Side-chain replacements in a minibinder against RecR

The target was recombination protein RecR from Bacterioplanes sanyensis: MSKTSALSQLRQQLQRLPGVGENAAARWAQWLLVNRQGQALAEALKLALSLEPCSQCQRLAVGDDCPACADVADAVRVAVVVNEDQADRLLASGYPGYCFICHGRLSPTSGVGPAELGLAKLQQGPWQRVDAFFGDDVEDKATVLFLRQCFKGQAEVYHVTEEDGWRN

The starting design was a 76-residue minibinder: MSEKKRMRKLILLIFIAWLAFWIYGDPGIAKNYDEKMEEFLNGDPEKAVQEMYDELPEELQELVDEYEDRLEEEFR

In silico complex, binder last:
């Protein structure tokens, strides 16, 4: 009786990646194993997985040593963003508050609720102003409405649809 | 009612219940969900959806309207 080989297991896991089919997974697995070309990738993945998301802003693979949370000019202001690229652009442009990264938006069809976005952690912060950087799709509007309900009586929630709209 | 139309209405009923539960935290609408699902399955699907829709605040009704338009476009 044969067991699933290491190559077969690698191919199966690669196929689970978004957009990766059976043929692509096979080519990637072969490339990674030939001449040990995948060694650096394996070490990078292991390191990233060993670090928890930041407990304050949810930036991935930084643990509690998140540099973006160290020197914040406005400690009661938070930008709520969909991904790390958006957080990076806001901080680079001089945003004075924290950036909280949801890694998504509310979506009933994808099964994404407040827990998946970490919104309980967000709600516990000392925020007086929340800049919600979401677009105009139904899921975006639903996420902003949820935030307004969460912070009712605690903070003002601004729906910011353009990256430089926080300067108003 | 066609099968496509019935599916769109079912998705709308679920979306309306989702909005009521998650966004407004209204236990009255969520508690009513089982009754409206029964009406949908064994009675009049359009009535079930309309009754839940009518209980929503206007701003959530606007979101449901926008979502319904998207569903009609996707099911063309």
């Amino acid at each position: 009786m044969s067991k699933t080989s290491a190559l077969s297991q690698l191919r199966q896991q690669l196929q689970r990646l978004p957009g990766v089919g059976e043929n692509a997974a096979a080519r990637w697995a072969q490339w990674l194993l030939v001449n040990r070309q995948g060694q650096a990738l394996a070490e990078a993945l292991k390191l990233a997985l060993s670090l928890e998301p930041c407990s304050q802003c949810q930036r991935l693979a930084v643990g509690d040593d998140c540099p973006a949370c160290a020197d914040v000019a406005d400690a009661v202001r938070v930008a709520v963003v969909v991904n790390e690229d958006q957080a990076d652009r806001l901080l680079a442009s001089g945003y004075p508050g924290y950036c909280f990264i949801c890694h998504g938006r509310l979506s009933p069809t994808s099964g994404v609720g407040p827990a998946e976005l970490g919104l309980a952690k967000l709600q516990q912060g000392p925020w007086q102003r929340v800049d919600a950087f979401f677009g105009d799709d139904v899921e975006d509007k639903a996420t902003v409405l949820f935030l307004r309900q969460c912070f009712k009586g605690q903070a003002e929630v601004y729906h910011v649809t353009e990256e430089d709209g926080w300067r108003n | 009612m066609s099968e496509k139309k019935r599916m769109r209405k079912l998705i709308l009923l679920i979306f309306i219940a989702w909005l009521a539960f998650w966004i407004y935290g209204d236990p009255g609408i969520a508690k009513n969900y089982d009754e409206k699902m029964e009406e949908f399955l064994n009675g009049d699907p359009e009535k079930a959806v309309q009754e839940m829709y009518d209980e929503l605040p206007e701003e959530l009704q606007e979101l449901v309207d926008e979502y319904e338009d998207r569903l009609e476009e996707e099911f063309r």

The site on RecR comprised a proline- and glycine-rich stretch, Leu106 to Pro114, and a helical face from Val138 to Gln149, largely nonpolar but carrying Glu139 and Lys141. The binder met it with helices 1 and 4.

All structures here were modeled, so every binding effect is a prediction rather than a measurement. Each trial altered the best design so far, called the reference, and the replaced residues were always the binder's.

Trial 1. With isoleucine 23 to leucine and arginine 70 to lysine, estimated affinity was lower than that of the reference. Ile23 had packed against target Ala142, Leu145 and Phe146, while Arg70 formed a salt bridge with target Glu139. Both replacements kept the chemical class but altered shape or reach. The variant could not be placed reliably, leaving the cause open.

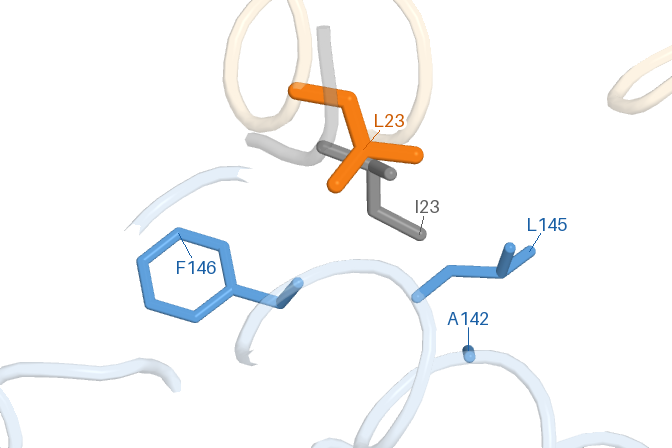
Isoleucine 23 to leucine beside target Ala142, Leu145 and Phe146, with the old side chain gray, the new one orange and target residues blue. The close-ups each come from a single predicted structure, whose polar contacts are dashed; the text follows the consensus of the predictions, so the two can differ.

Trial 2. Glutamate 59 to arginine with tyrosine 67 to asparagine was likely detrimental to binding. Glu59 had rested on target Leu145 and Tyr67 on target Val138. No dependable complex emerged, though a small amide would plausibly cover valine less well than an aromatic ring.

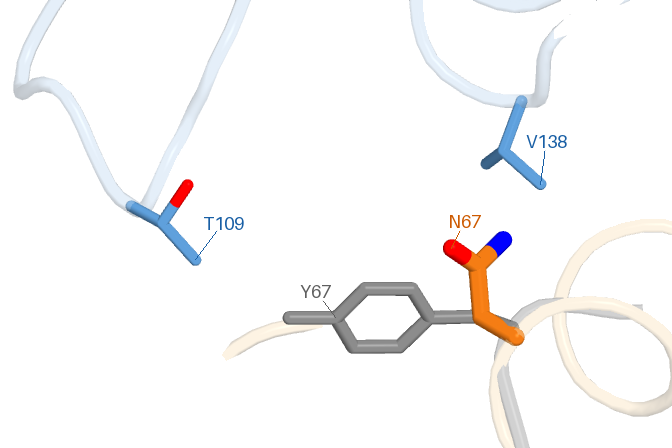
Tyrosine 67 to asparagine, overlaid on the earlier pose, near target Thr109 and Val138.

Trial 3. For leucine 19 to methionine with leucine 63 to proline, predicted binding was lower. Leu19 had only grazed target Ala142, whereas Leu63 lay against target Val138, Lys141 and Ala142. The new pose was uncertain, but proline lacks a backbone amide hydrogen and may have disrupted helix 4.

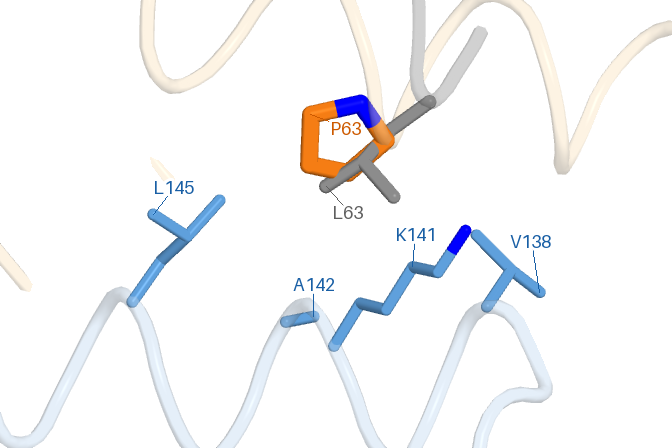
Leucine 63 to proline near target Val138, Lys141, Ala142 and Leu145.

Trial 4. The variant carrying tryptophan 18 to tyrosine and leucine 63 to glutamate had a lower estimated affinity than the reference. Trp18 had covered target Leu106, Ser107, Pro108 and Ala142. Again the placement was unreliable. A smaller ring at 18, or a charge against the nonpolar surface beneath 63, could have been costly.

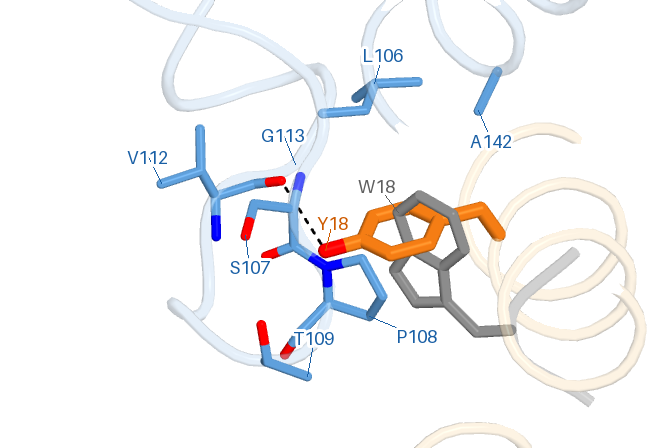
Tryptophan 18 to tyrosine near target Leu106, Ser107, Pro108 and Ala142.

Trial 5. Alanine 30 to valine with valine 64 to alanine was likely beneficial for binding, and the variant became the reference. Neither position, in helices 2 and 4 respectively, held a steady contact with RecR. However, binder Trp22 gained target Pro108, Val112 and Gly113, while Trp18 lost target Leu106, Ser107 and Ala142. Repacking within the binder may have shifted helix 1.

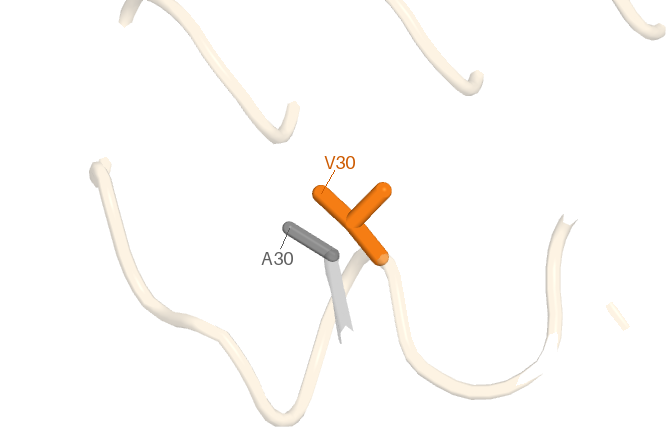
Alanine 30 to valine, with no target residue close enough to show.

Trial 6. For tryptophan 18 to arginine with tryptophan 22 to isoleucine, predicted binding was much higher, and both were carried forward. Arg18 kept the packing on target Pro108 and added a hydrogen bond to its backbone. Ile22 retained target Pro108 and Pro114, gave up Ser107, Val112 and Gly113, and reached Phe146. Binder Phe15 gained target Thr109, and Ile23 gained Gln149. Perhaps two neighboring tryptophans had crowded the site, but neither replacement could be credited alone.

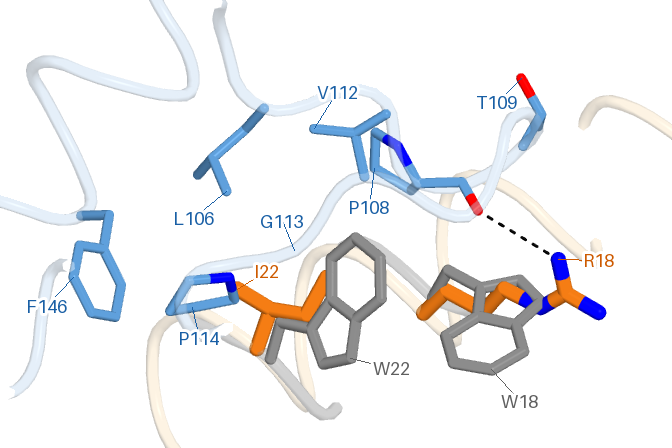
Tryptophan 18 to arginine and tryptophan 22 to isoleucine near target Pro108, Pro114 and Phe146.

Trial 7. With isoleucine 22 to tryptophan and leucine 56 to valine, estimated affinity was higher than the reference's, so this variant took its place. The restored Trp22 left target Phe146 but spread across Leu106, Ser107, Pro108, Val112, Gly113 and Pro114. A broad ring suits proline rings and the exposed backbone at glycine, which may explain the gain. Position 56, in a loop, made no steady target contact, but an indirect contribution remained possible. Target Thr109 also exchanged binder Phe15 for packing by Ile11 and Tyr67.

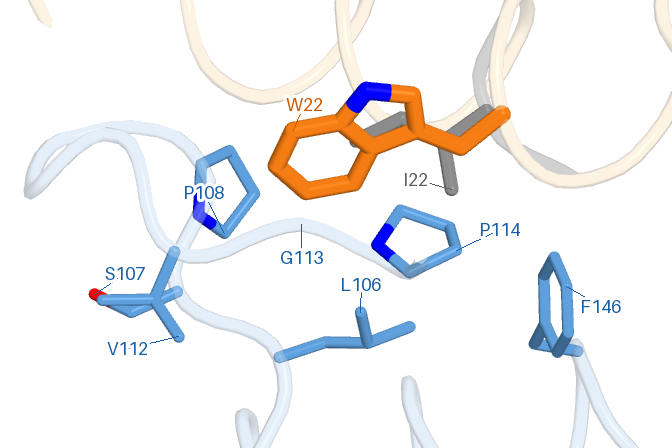
Isoleucine 22 to tryptophan among target Leu106, Pro108, Val112, Gly113 and Pro114.

Trial 8. Phenylalanine 15 to tryptophan with leucine 19 to glycine was likely detrimental to binding. Trp15 kept target Pro108 and Val138 and added Thr109. Leu19 had by now settled against target Pro108 and Ala142, whereas Gly19 only brushed Pro108. Glycine probably left a gap and may also have loosened helix 1.

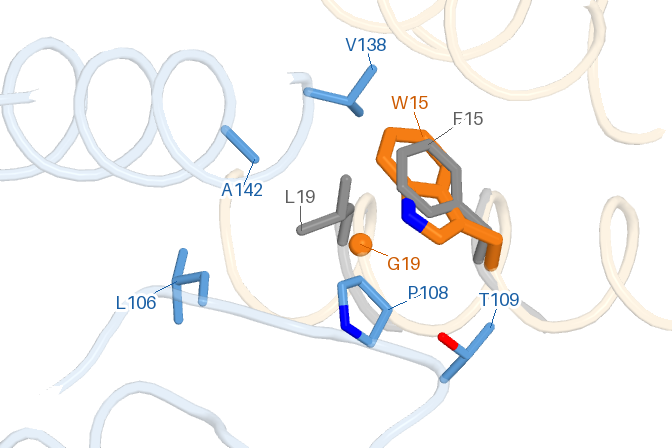
Phenylalanine 15 to tryptophan and leucine 19 to glycine near target Pro108, Thr109, Val138 and Ala142.

Trial 9. For isoleucine 11 to lysine with isoleucine 29 to valine, predicted binding was steady, and the reference was retained. Lys11 largely lost the packing on target Thr109, but binder Ile14 took it up, perhaps compensating. Position 29 had no lasting target contact in either form.

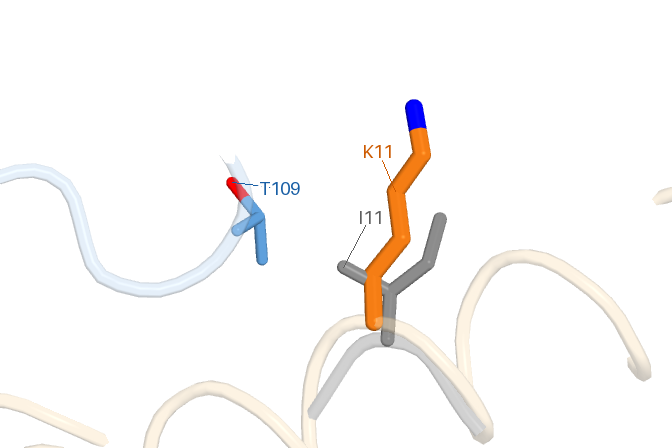
Isoleucine 11 to lysine beside target Thr109.

Trial 10. The variant with lysine 9 to leucine and aspartate 26 to glycine had an estimated affinity close to that of the reference, and was not kept. These helix 1 and loop positions stayed off the interface, which probably explained why removing their charges mattered little.

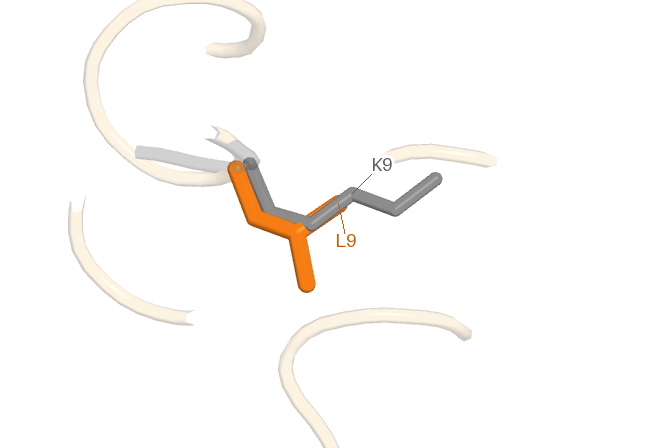
Lysine 9 to leucine, with no target residue near enough to draw.

Trial 11. Leucine 13 to phenylalanine with lysine 31 to glutamate was likely neutral for binding, leaving the reference unchanged. Neither the added ring in helix 1 nor the reversed charge in helix 2 engaged RecR, and the original residues had not done so either.

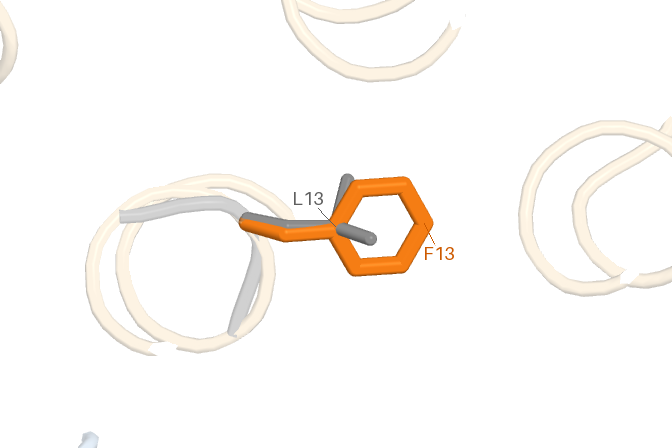
Leucine 13 to phenylalanine, with no target residue in range.

Trial 12. For tryptophan 22 to tyrosine with isoleucine 23 to tyrosine, predicted binding was lower. The smaller ring at 22 lost target Ser107 and Val112. Tyr23 still packed on target Leu145 and Phe146 and hydrogen-bonded to the backbone of Ala142 and Phe146, but lost Gln149. Binder Leu19 also left target Ala142, and Tyr24 left Gln149. The new hydrogen bonds apparently did not repay the lost packing.

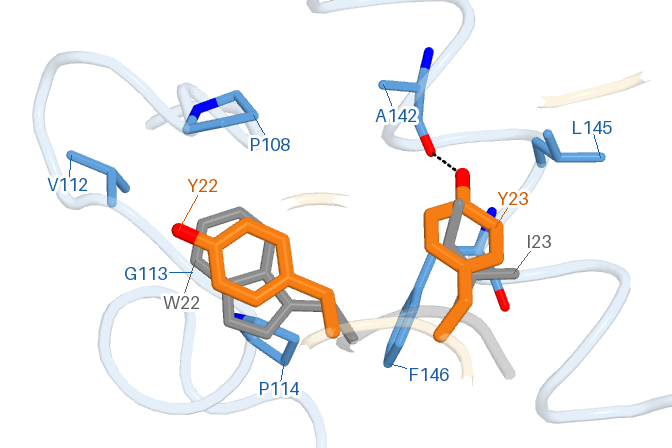
Tryptophan 22 and isoleucine 23 to tyrosine near target Pro108, Val112, Ala142, Leu145 and Phe146.

Trial 13. With arginine 18 to isoleucine and isoleucine 23 to leucine, estimated affinity was close to the reference's, and neither was adopted. Ile18 packed on target Pro108 without the hydrogen bond, suggesting that bond was dispensable. Leu23 preserved the contacts with target Leu145, Phe146 and Gln149. The loss in trial 1 may therefore have reflected Lys70 or the earlier background.

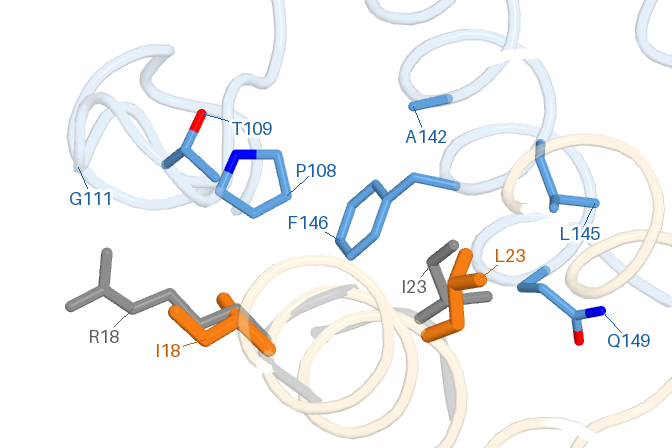
Arginine 18 to isoleucine and isoleucine 23 to leucine near target Pro108, Leu145, Phe146 and Gln149.

Trial 14. Arginine 18 to methionine with glutamate 66 to leucine was likely neutral for binding, and the reference stood. Met18 likewise kept only the packing on target Pro108. Leu66 lost target Val138 and lay against Lys141, where Glu66 had made a salt bridge. Binder Ile11 and Tyr67 also released target Thr109. These peripheral interactions seemed to contribute little.

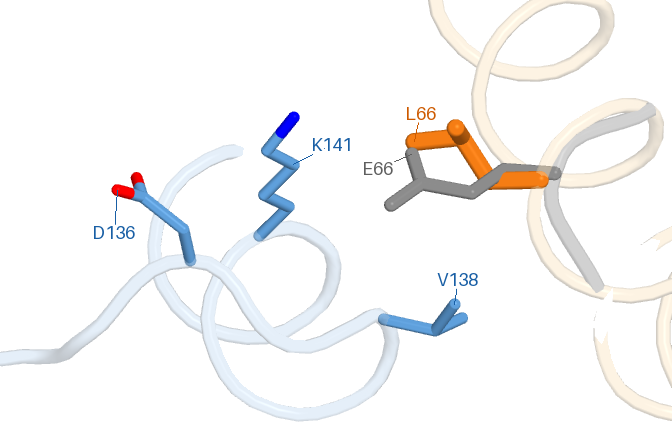
Glutamate 66 to leucine near target Asp136, Val138 and Lys141.

Trial 15. For isoleucine 14 to valine with phenylalanine 15 to tryptophan, predicted binding was steady, so the reference remained. Val14 lost a marginal contact with target Pro108, while Trp15 packed on Pro108 and Val138 as phenylalanine had. Tolerance of Trp15 here pointed to Gly19 as the likelier liability in trial 8.

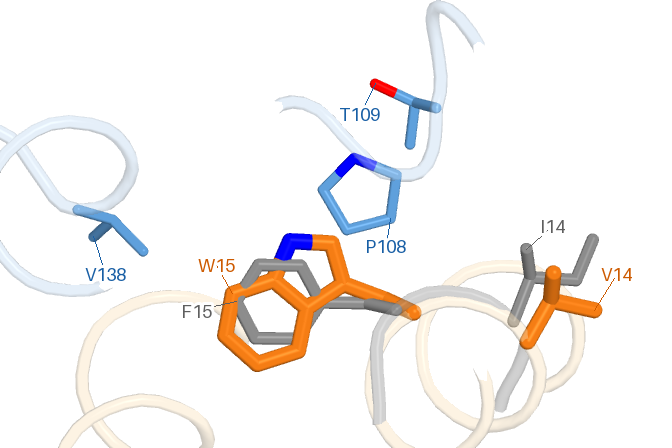
Isoleucine 14 to valine and phenylalanine 15 to tryptophan near target Pro108, Thr109 and Val138.

Trial 16. The variant with leucine 19 to lysine and glutamate 66 to proline had a far lower estimated affinity than the reference, and no trustworthy pose. Lysine may have buried a charge where Leu19 met target Pro108 and Ala142. Since the salt bridge at 66 had seemed expendable, any harm from proline more probably came from distorting helix 4.

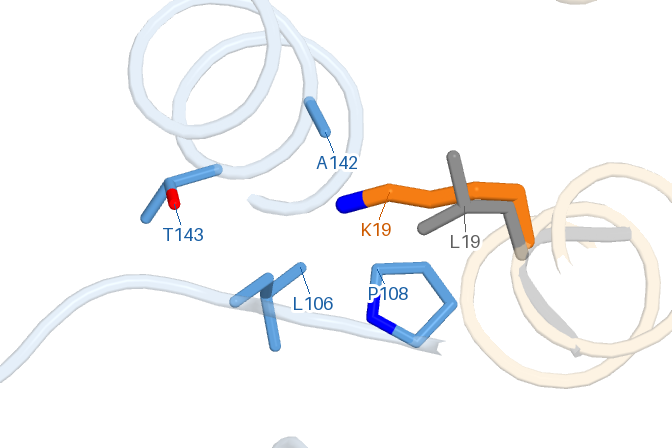
Leucine 19 to lysine, overlaid on the earlier pose, near target Leu106, Pro108 and Ala142.

The best design overall came from trial 7: MSEKKRMRKLILLIFIARLAFWIYGDPGIVKNYDEKMEEFLNGDPEKAVQEMYDEVPEELQELADEYEDRLEEEFR

It differed from the start by Arg18, Val30, Val56 and Ala64. Its predicted binding was far better, and its interface was modeled with confidence.

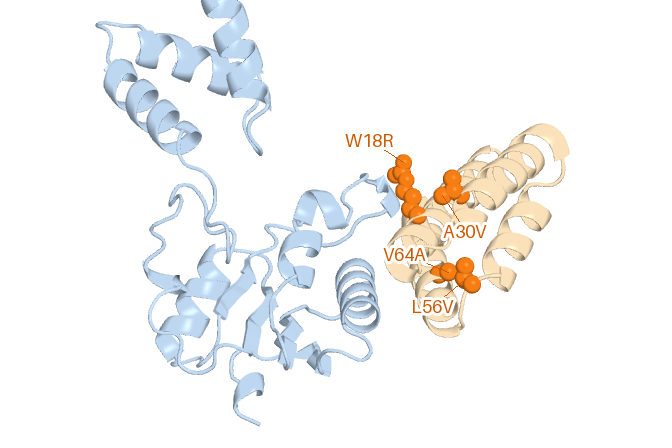
The final complex, with the target pale blue, the binder pale orange and side chains differing from the start as orange spheres.

The predictions favored a mainly nonpolar face on helix 1, with tryptophan at 22 over target Leu106 to Pro114, leucine at 19 against Pro108 and Ala142, an aromatic at 15 on Pro108 and Val138, and isoleucine or leucine at 23 against Leu145, Phe146 and Gln149. Position 18 accepted arginine, isoleucine or methionine on Pro108. On helix 4, they favored keeping Leu63 against target Lys141 and Ala142, Tyr67 against Thr109 and Val138, and Arg70 paired with Glu139, while 66 also accepted leucine.

Because replacements came in pairs, individual preferences remained inferences. With that caution, the predictions argued against glycine or lysine at 19, tyrosines at 22 and 23 together, glutamate at 63, and proline within helix 4.